User: The target is a DUF177 domain-containing protein from Bacillota bacterium.

Target sequence: MNIDITRLKHGIMSSISLDENLDTTNVDLNNTGILDLKDIKIIGNITKDNMDNYMLDVKLSGIMVLPCSITLKPVDYEFSTEILGNIEEMLEEINEIHKKTENTIDIFPIIWENILMEIPIKVTSLDALNENISGDGWRLVTEDEEVKECNAFDKLKDLL

Starting minibinder: SEEKKERIKSFIAEGEEAVDYLEKMYQELVKSGVANLATRAYFQELAEQVFLETAEKVLEVLQ

Predicted complex (target, then binder):
């Protein structure tokens, strides 16, 4: 998401408004655990303070599709968070400072890190379950009910 | 036996509670603006350890 900051830089504007849908078609989801991203919206602004710092103040929201550990069916997970801070500092922290040029800022690396931060930590690998519990002949048996939350502990309940 | 089933349920409940607590602590760090991806990886590793310990206890009951 490349933003032209020329007018903000020269004082022609006091802020740049953002009301954007994130293009996720080319996003690399490998090694993230995310199956798909849907309806990712970024709403807010970029401002310049008296010290020539470029400040990001946005709400990031959307849907990430995560695998259910029991049914293996995709489950939609809604998320929303706020991103507030100095753009150059945030890019430096993630080693992406080259994404700011003289007249442009690419905030995608910041957005991407914040999406990854929203993945629930209670999702665990089915491989860990198989290494410790599975025998060759057991199968996961689930009831056809609405699953409110999916995690690896649900597989242990099948042993009851 | 019903005693074994109750022990397994108790171990699972304890594991779920521990992971829910880890999730809550992590989210507090995110809200405070001090968390990064390394923080997340650490909490994810802790959650995996809780799951594996719970699984071990369940397997011991089933033997």
């Amino acid at each position: 998401m490349n933003i032209d900051i020329t007018r903000l830089k020269h004082g022609i504007m006091s802020s740049i408004s953002l009301d954007e849908n994130l293009d996720t078609t080319n996003v690399d989801l490998n090694n993230t655990g995310i199956l798909d991203l849907k309806d990712i919206k970024i709403i807010g602004n970029i401002t310049k303070d008296n010290m020539d710092n470029y400040m990001l103040d946005v709400k990031l929201s959307g849907i990430m599709v995560l695998p259910c550990s029991i049914t293996l069916k995709p489950v939609d997970y809604e998320f929303s968070t706020e991103i507030l801070g100095n753009i150059e500092e945030m890019l430096e922290e993630i080693n992406e400072i080259h994404k700011k040029t003289e007249n442009t800022i690419d905030i995608f690396p910041i957005i991407w890190e914040n999406i990854l931060m929203e993945i629930p930590i209670k999702v665990t690998s089915l491989d860990a379950l198989n290494e410790n519990i599975s025998g060759d002949g057991w199968r996961l048996v689930t009831e056809d009910e609405e699953v409110k939350e999916c995690n690896a502990f649900d597989k242990l309940k099948d042993l009851l | 036996s019903e005693e074994k089933k109750e022990r397994i349920k108790s171990f699972i409940a304890e594991g779920e509670e521990a992971v829910d607590y880890l999730e809550k602590m992590y989210q507090e760090l995110v809200k405070s603006g001090v968390a990064n991806l390394a923080t997340r990886a650490y909490f994810q590793e802790l959650a995996e350890q809780v799951f594996l310990e719970t699984a071990e206890k369940v397997l011991e009951v089933l033997q």

Expert: All structures and outcomes here come from prediction, with no affinity measured.

User: What happens in the first trial, with binder lysine 5 to glutamate and glutamate 16 to aspartate?

Expert: The pair is predicted to stabilize the complex and becomes the incumbent. On the first helix, the shorter Asp16 stays against target Phe153, trades a salt bridge with Lys157 for one with Lys122, and hydrogen-bonds to Asn151. Glu5 only grazes target Leu160, where lysine rested. The new polar contacts may help, but neither edit is tested alone.

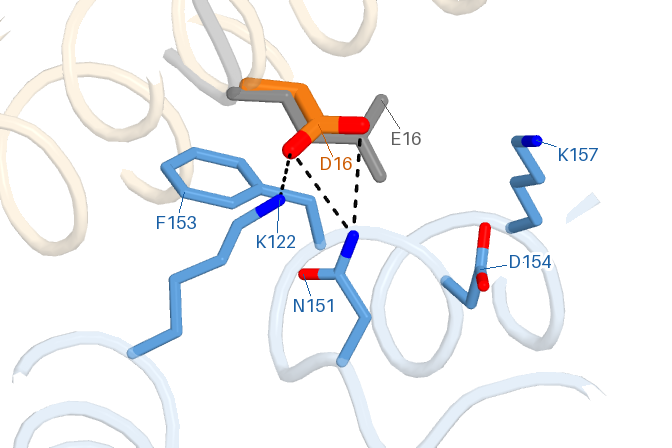
Binder glutamate 16 to aspartate, old side chain gray and new orange, with target Lys122, Asn151, Phe153 and Lys157 in blue. Throughout, dashed lines are the polar contacts of just the one model drawn; the text counts only contacts that most of the models share.

User: And leucine 52 to arginine, on the binder's second helix?

Expert: Computed binding is essentially unchanged, so the incumbent stays. Leucine touches target Asn132, while arginine finds no lasting partner, suggesting that this contact matters little.

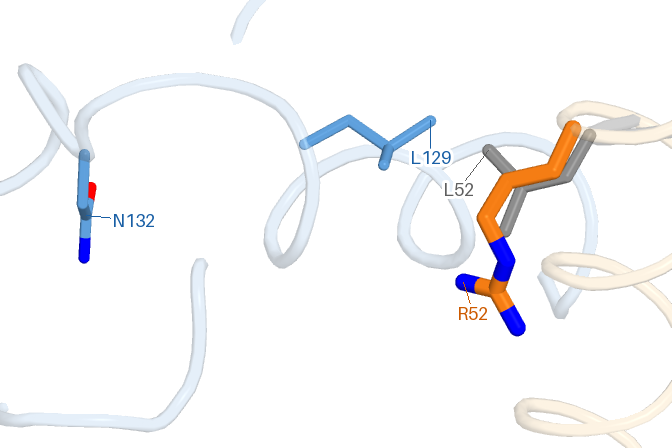
Binder leucine 52 to arginine, near target Leu129 and Asn132.

User: What about leucine 37 to phenylalanine?

Expert: This is predicted to bind far worse and is dropped. On the binder's second helix, Leu37 lies against target Glu113, Leu116 and Met117. Phenylalanine loses Met117, so a rigid ring probably fits this helical surface poorly.

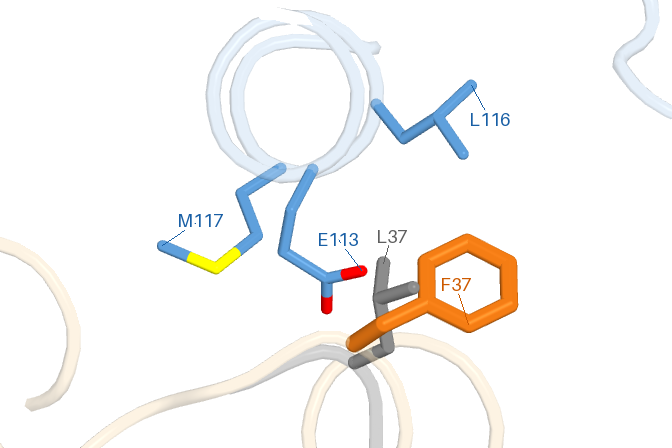
Binder leucine 37 to phenylalanine, with target Glu113, Leu116 and Met117.

User: How do valine 19 to isoleucine and alanine 55 to glutamate fare?

Expert: Predicted binding holds level, and neither is kept. Ile19 meets target Lys122 and Phe153 just as valine does. Glu55 reaches target Leu156, which alanine only brushes, while binder Glu48 loses its packing with target Ser125. These small changes may offset each other.

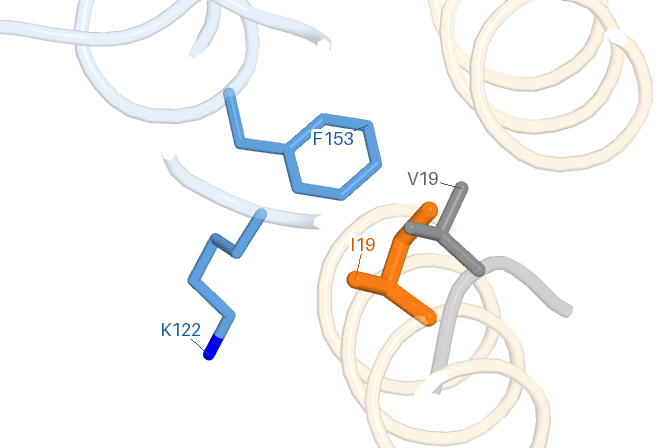
Binder valine 19 to isoleucine, beside target Lys122 and Phe153.

User: What does glutamate 23 to histidine do?

Expert: Computed binding goes up, making this the incumbent. From the first helix, His23 keeps glutamate's packing against target Pro120 and Ile121 and its hydrogen bond to the Ile121 backbone, but loses the one to Lys122. Binder Asp16 and Asp20 also lose their salt bridges to that lysine.

In exchange, binder Arg40 and Gln44 bond to the backbone of target Pro120 and Lys122, respectively, and binder Glu48 meets target Val123. Histidine may let this target loop settle against the second helix.

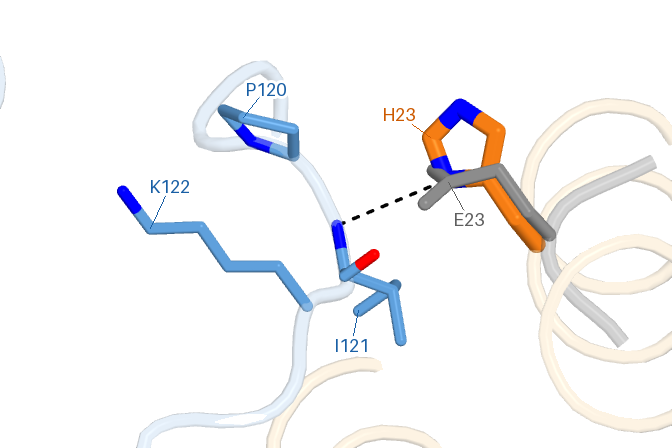
Binder glutamate 23 to histidine, with target Pro120, Ile121 and Lys122.

User: Next, aspartate 16 to histidine with glutamate 48 to lysine?

Expert: Together they are predicted to destabilize the complex severely and are discarded. His16 loses target Asn151 and Phe153. Glu48, on the second helix, accepts hydrogen bonds from the backbone and side chains of target Thr124 and Ser125. Lysine cannot do that and merely skims target Asn132. The binder also repositions, and either edit could be responsible.

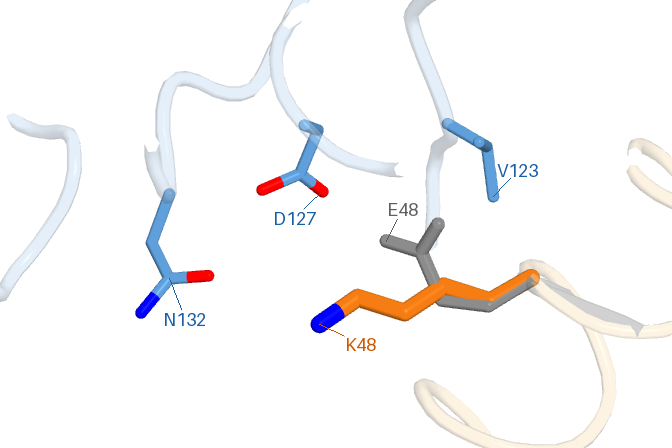
Binder glutamate 48 to lysine near target Val123, Asp127 and Asn132, with the old binder laid onto the new pose.

User: And alanine 55 to leucine?

Expert: Computed binding goes down sharply, so it is not kept. Alanine sits against target Leu129, whereas leucine only grazes Leu129 and Leu156. The binder moves, and its first helix loses contacts with target Phe153 and Leu160. In this setting, the added bulk seems to disturb the fit.

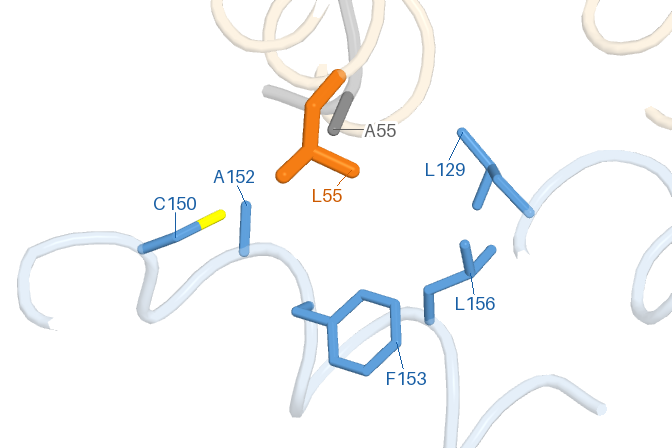
Binder alanine 55 to leucine, with target Leu129, Phe153 and Leu156.

User: What about glutamine 44 to histidine?

Expert: It is predicted to diminish binding, and Gln44 stays. Glutamine hydrogen-bonds to the backbone of target Lys122, while histidine hardly reaches Ile121 or Lys122. The flexible amide probably places that bond better than a ring can.

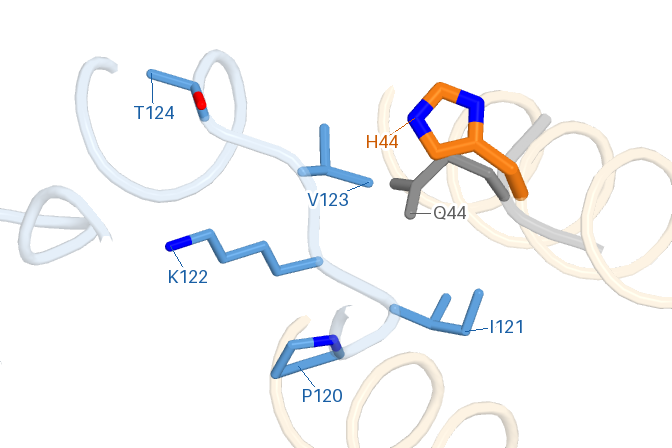
Binder glutamine 44 to histidine, beside the target loop from Pro120 to Thr124.

User: How about glutamate 48 to serine with phenylalanine 51 to valine?

Expert: The pair is predicted to bind much worse and is set aside. Ser48 loses the hydrogen bonds to target Thr124 and Ser125. Binder Phe51 nestles among target Val123, Leu126, Leu129, Ala152, Phe153 and Leu156, and valine retains only Val123, Leu126 and Phe153. Both replacements look too short, though their effects cannot be separated.

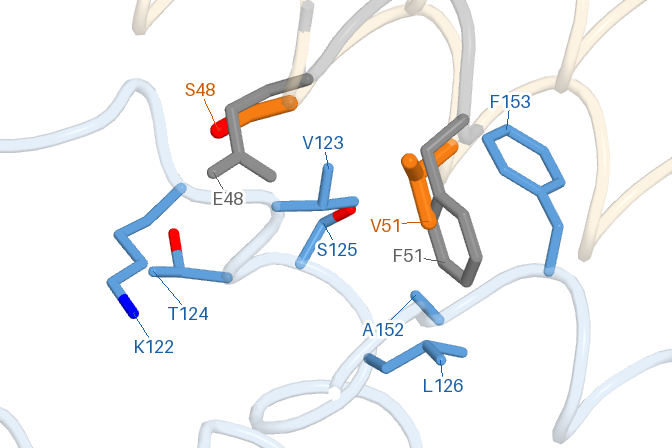
Binder glutamate 48 to serine and phenylalanine 51 to valine, with target Val123, Thr124, Ser125, Leu126 and Phe153.

User: And phenylalanine 43 to leucine?

Expert: Computed binding drops steeply, so the incumbent stands. Either side chain makes only glancing contact with target Ile121. Binder Glu48 loses packing against target Thr124 and Ser125, but the contacts do not explain so large a fall.

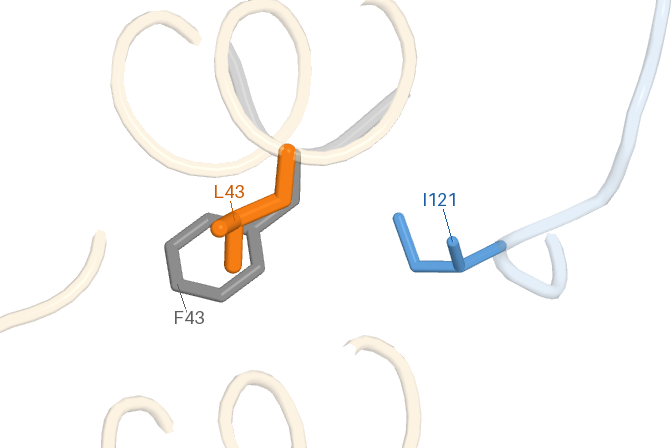
Binder phenylalanine 43 to leucine, near target Ile121.

User: What comes of tyrosine 26 to phenylalanine with alanine 55 to leucine?

Expert: This combination is predicted to boost binding and becomes the incumbent. On the first helix, Phe26 gives up tyrosine's hydrogen bond to the target Met117 backbone and lies against Met117 as well as Ile121. Leu55 now reaches target Ala128 and Asn132 besides Leu129.

The same leucine alone is predicted to be very harmful, so its value depends on context. Phe26 may allow a seating that makes room for it, but Phe26 is not tested alone.

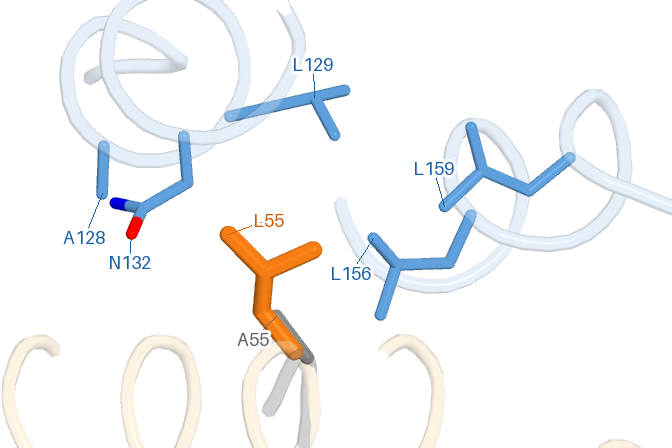
Binder alanine 55 to leucine, with target Ala128, Leu129 and Asn132.

User: What about aspartate 16 to tryptophan with leucine 37 to isoleucine?

Expert: They are predicted to destabilize the complex greatly, and both are dropped. Trp16 keeps target Phe153 but loses the hydrogen bond to Asn151. Ile37, branched nearer its backbone, keeps target Leu116 and Met117 but loses Glu113. Either loss could matter.

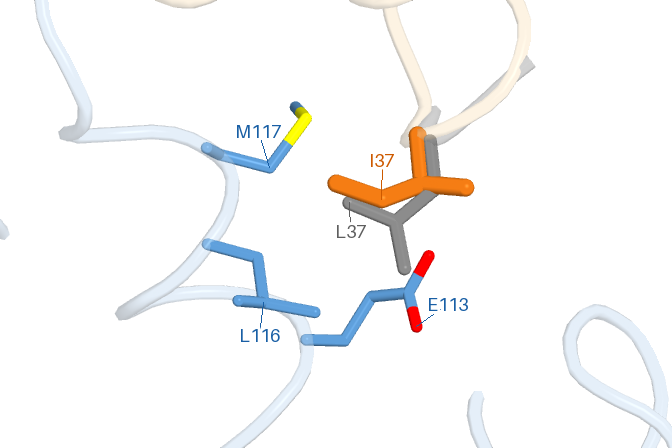
Binder leucine 37 to isoleucine, with target Glu113, Leu116 and Met117.

User: And leucine 59 to isoleucine?

Expert: This is predicted to bind far worse, so leucine remains. Late in the binder's second helix, Leu59 touches target Asn132 and Ile133, and isoleucine holds neither. Binder Thr54 and Leu55 also lose contacts, suggesting that shape matters here beyond hydrophobicity.

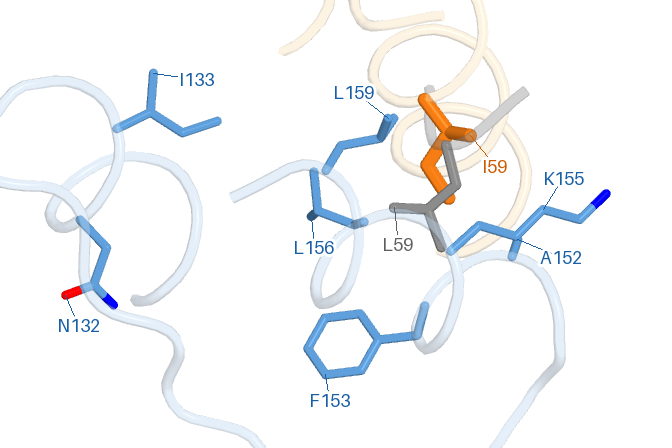
Binder leucine 59 to isoleucine, near target Asn132 and Ile133.

User: What does alanine 35 to phenylalanine do?

Expert: Computed binding goes down heavily, and the edit is discarded. In the loop between the binder's helices, alanine just brushes target Met117. The ring reaches target Leu116, but distant binder Leu55 loses target Ala128. The bulk may unsettle the fit, though the contacts leave the cause unclear.

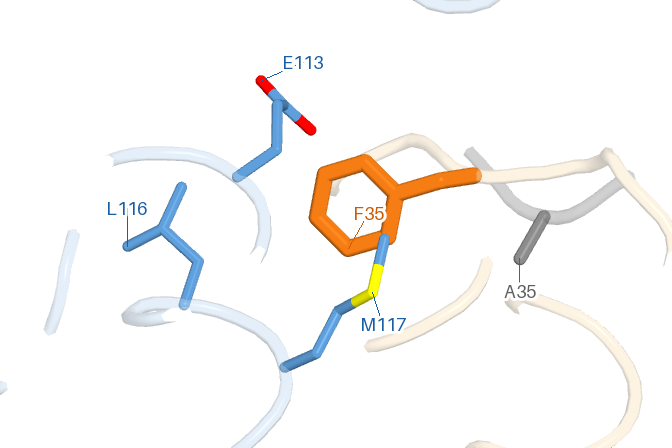
Binder alanine 35 to phenylalanine near target Leu116 and Met117, with the old binder laid onto the new pose.

User: How do leucine 37 to lysine and valine 50 to alanine fare?

Expert: They are predicted to diminish binding markedly and are not kept. Lys37 forms a salt bridge with target Glu113 but abandons Leu116 and Met117. Position 50 scarcely meets target Phe153 either way. The lost hydrophobic packing is a plausible cause, although Ala50 may contribute.

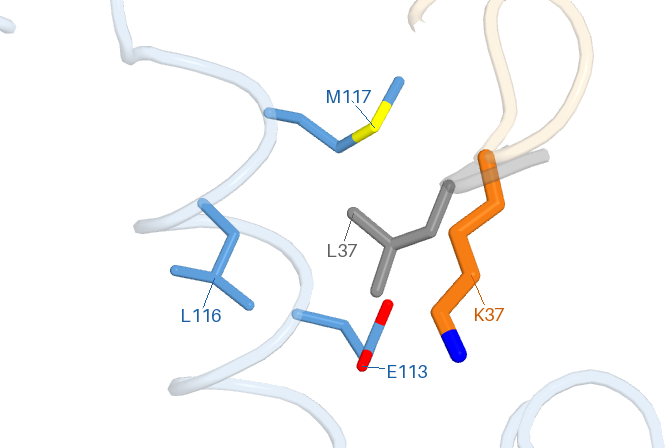
Binder leucine 37 to lysine, with target Glu113, Leu116 and Met117.

User: And glycine 15 to tyrosine with phenylalanine 51 to glutamate?

Expert: Computed binding falls drastically, and the incumbent stays. No reliable bound arrangement emerges, so the new contacts are unknown. Glutamate would put a charge into the target's hydrophobic pocket, and tyrosine could crowd target Phe153, which Gly15 narrowly meets. Either might be the cause.

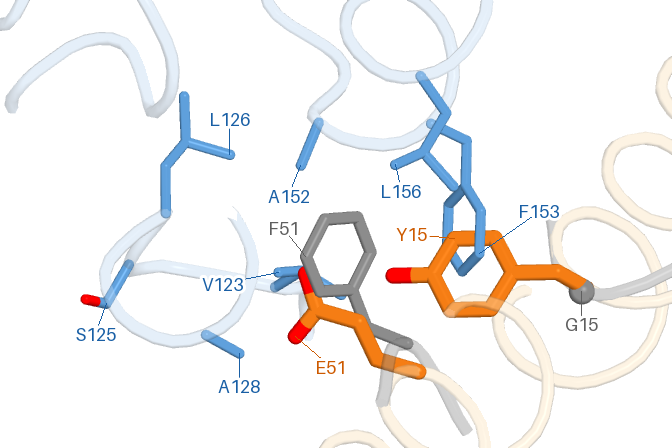
Binder glycine 15 to tyrosine and phenylalanine 51 to glutamate near target Val123, Leu126 and Phe153, with the variant laid onto the earlier design's pose.

User: Which design is best overall?

Expert: The incumbent carrying Glu5, Asp16, His23, Phe26 and Leu55 is predicted to bind far better than the start, with a confidently modelled interface.

Final sequence: SEEKEERIKSFIAEGDEAVDYLHKMFQELVKSGVANLATRAYFQELAEQVFLETLEKVLEVLQ

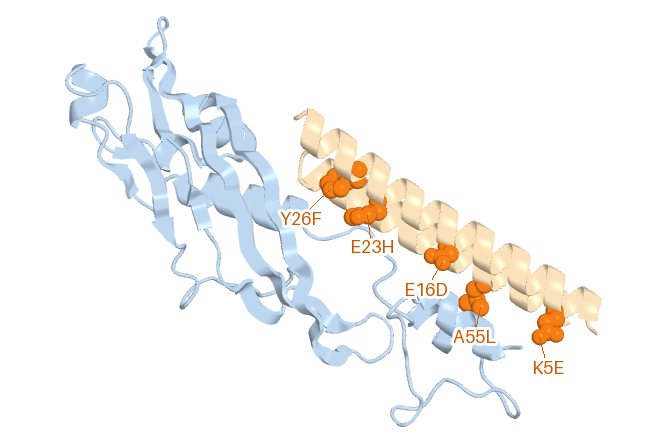
The whole final complex, target pale blue and binder pale orange, with side chains that differ from the start as orange spheres.

User: What does this target want from a binder?

Expert: The predictions favor well-fitted hydrophobic side chains: binder Leu37 against target Leu116 and Met117, Phe51 in the pocket around target Val123 and Phe153, and Leu59 against target Asn132 and Ile133. Binder Leu55 is favored alongside Phe26 but not alone, and Phe43 is worth retaining despite its light contact.

Along the target loop from Ile119 to Ser125, they favor hydrogen bonds, mostly to the backbone, from binder His23, Arg40, Gln44 and Glu48. Binder Asp16 adds one to target Asn151. Evidence for positions 16, 48 and 51 comes only from paired edits, and Arg40 is never varied.

They disfavor rings at binder positions 35, 37 and 44, isoleucine at 59, and probably a small or charged residue at 51. Extra salt bridges appear less valuable than preserving close packing and the loop's hydrogen bonds.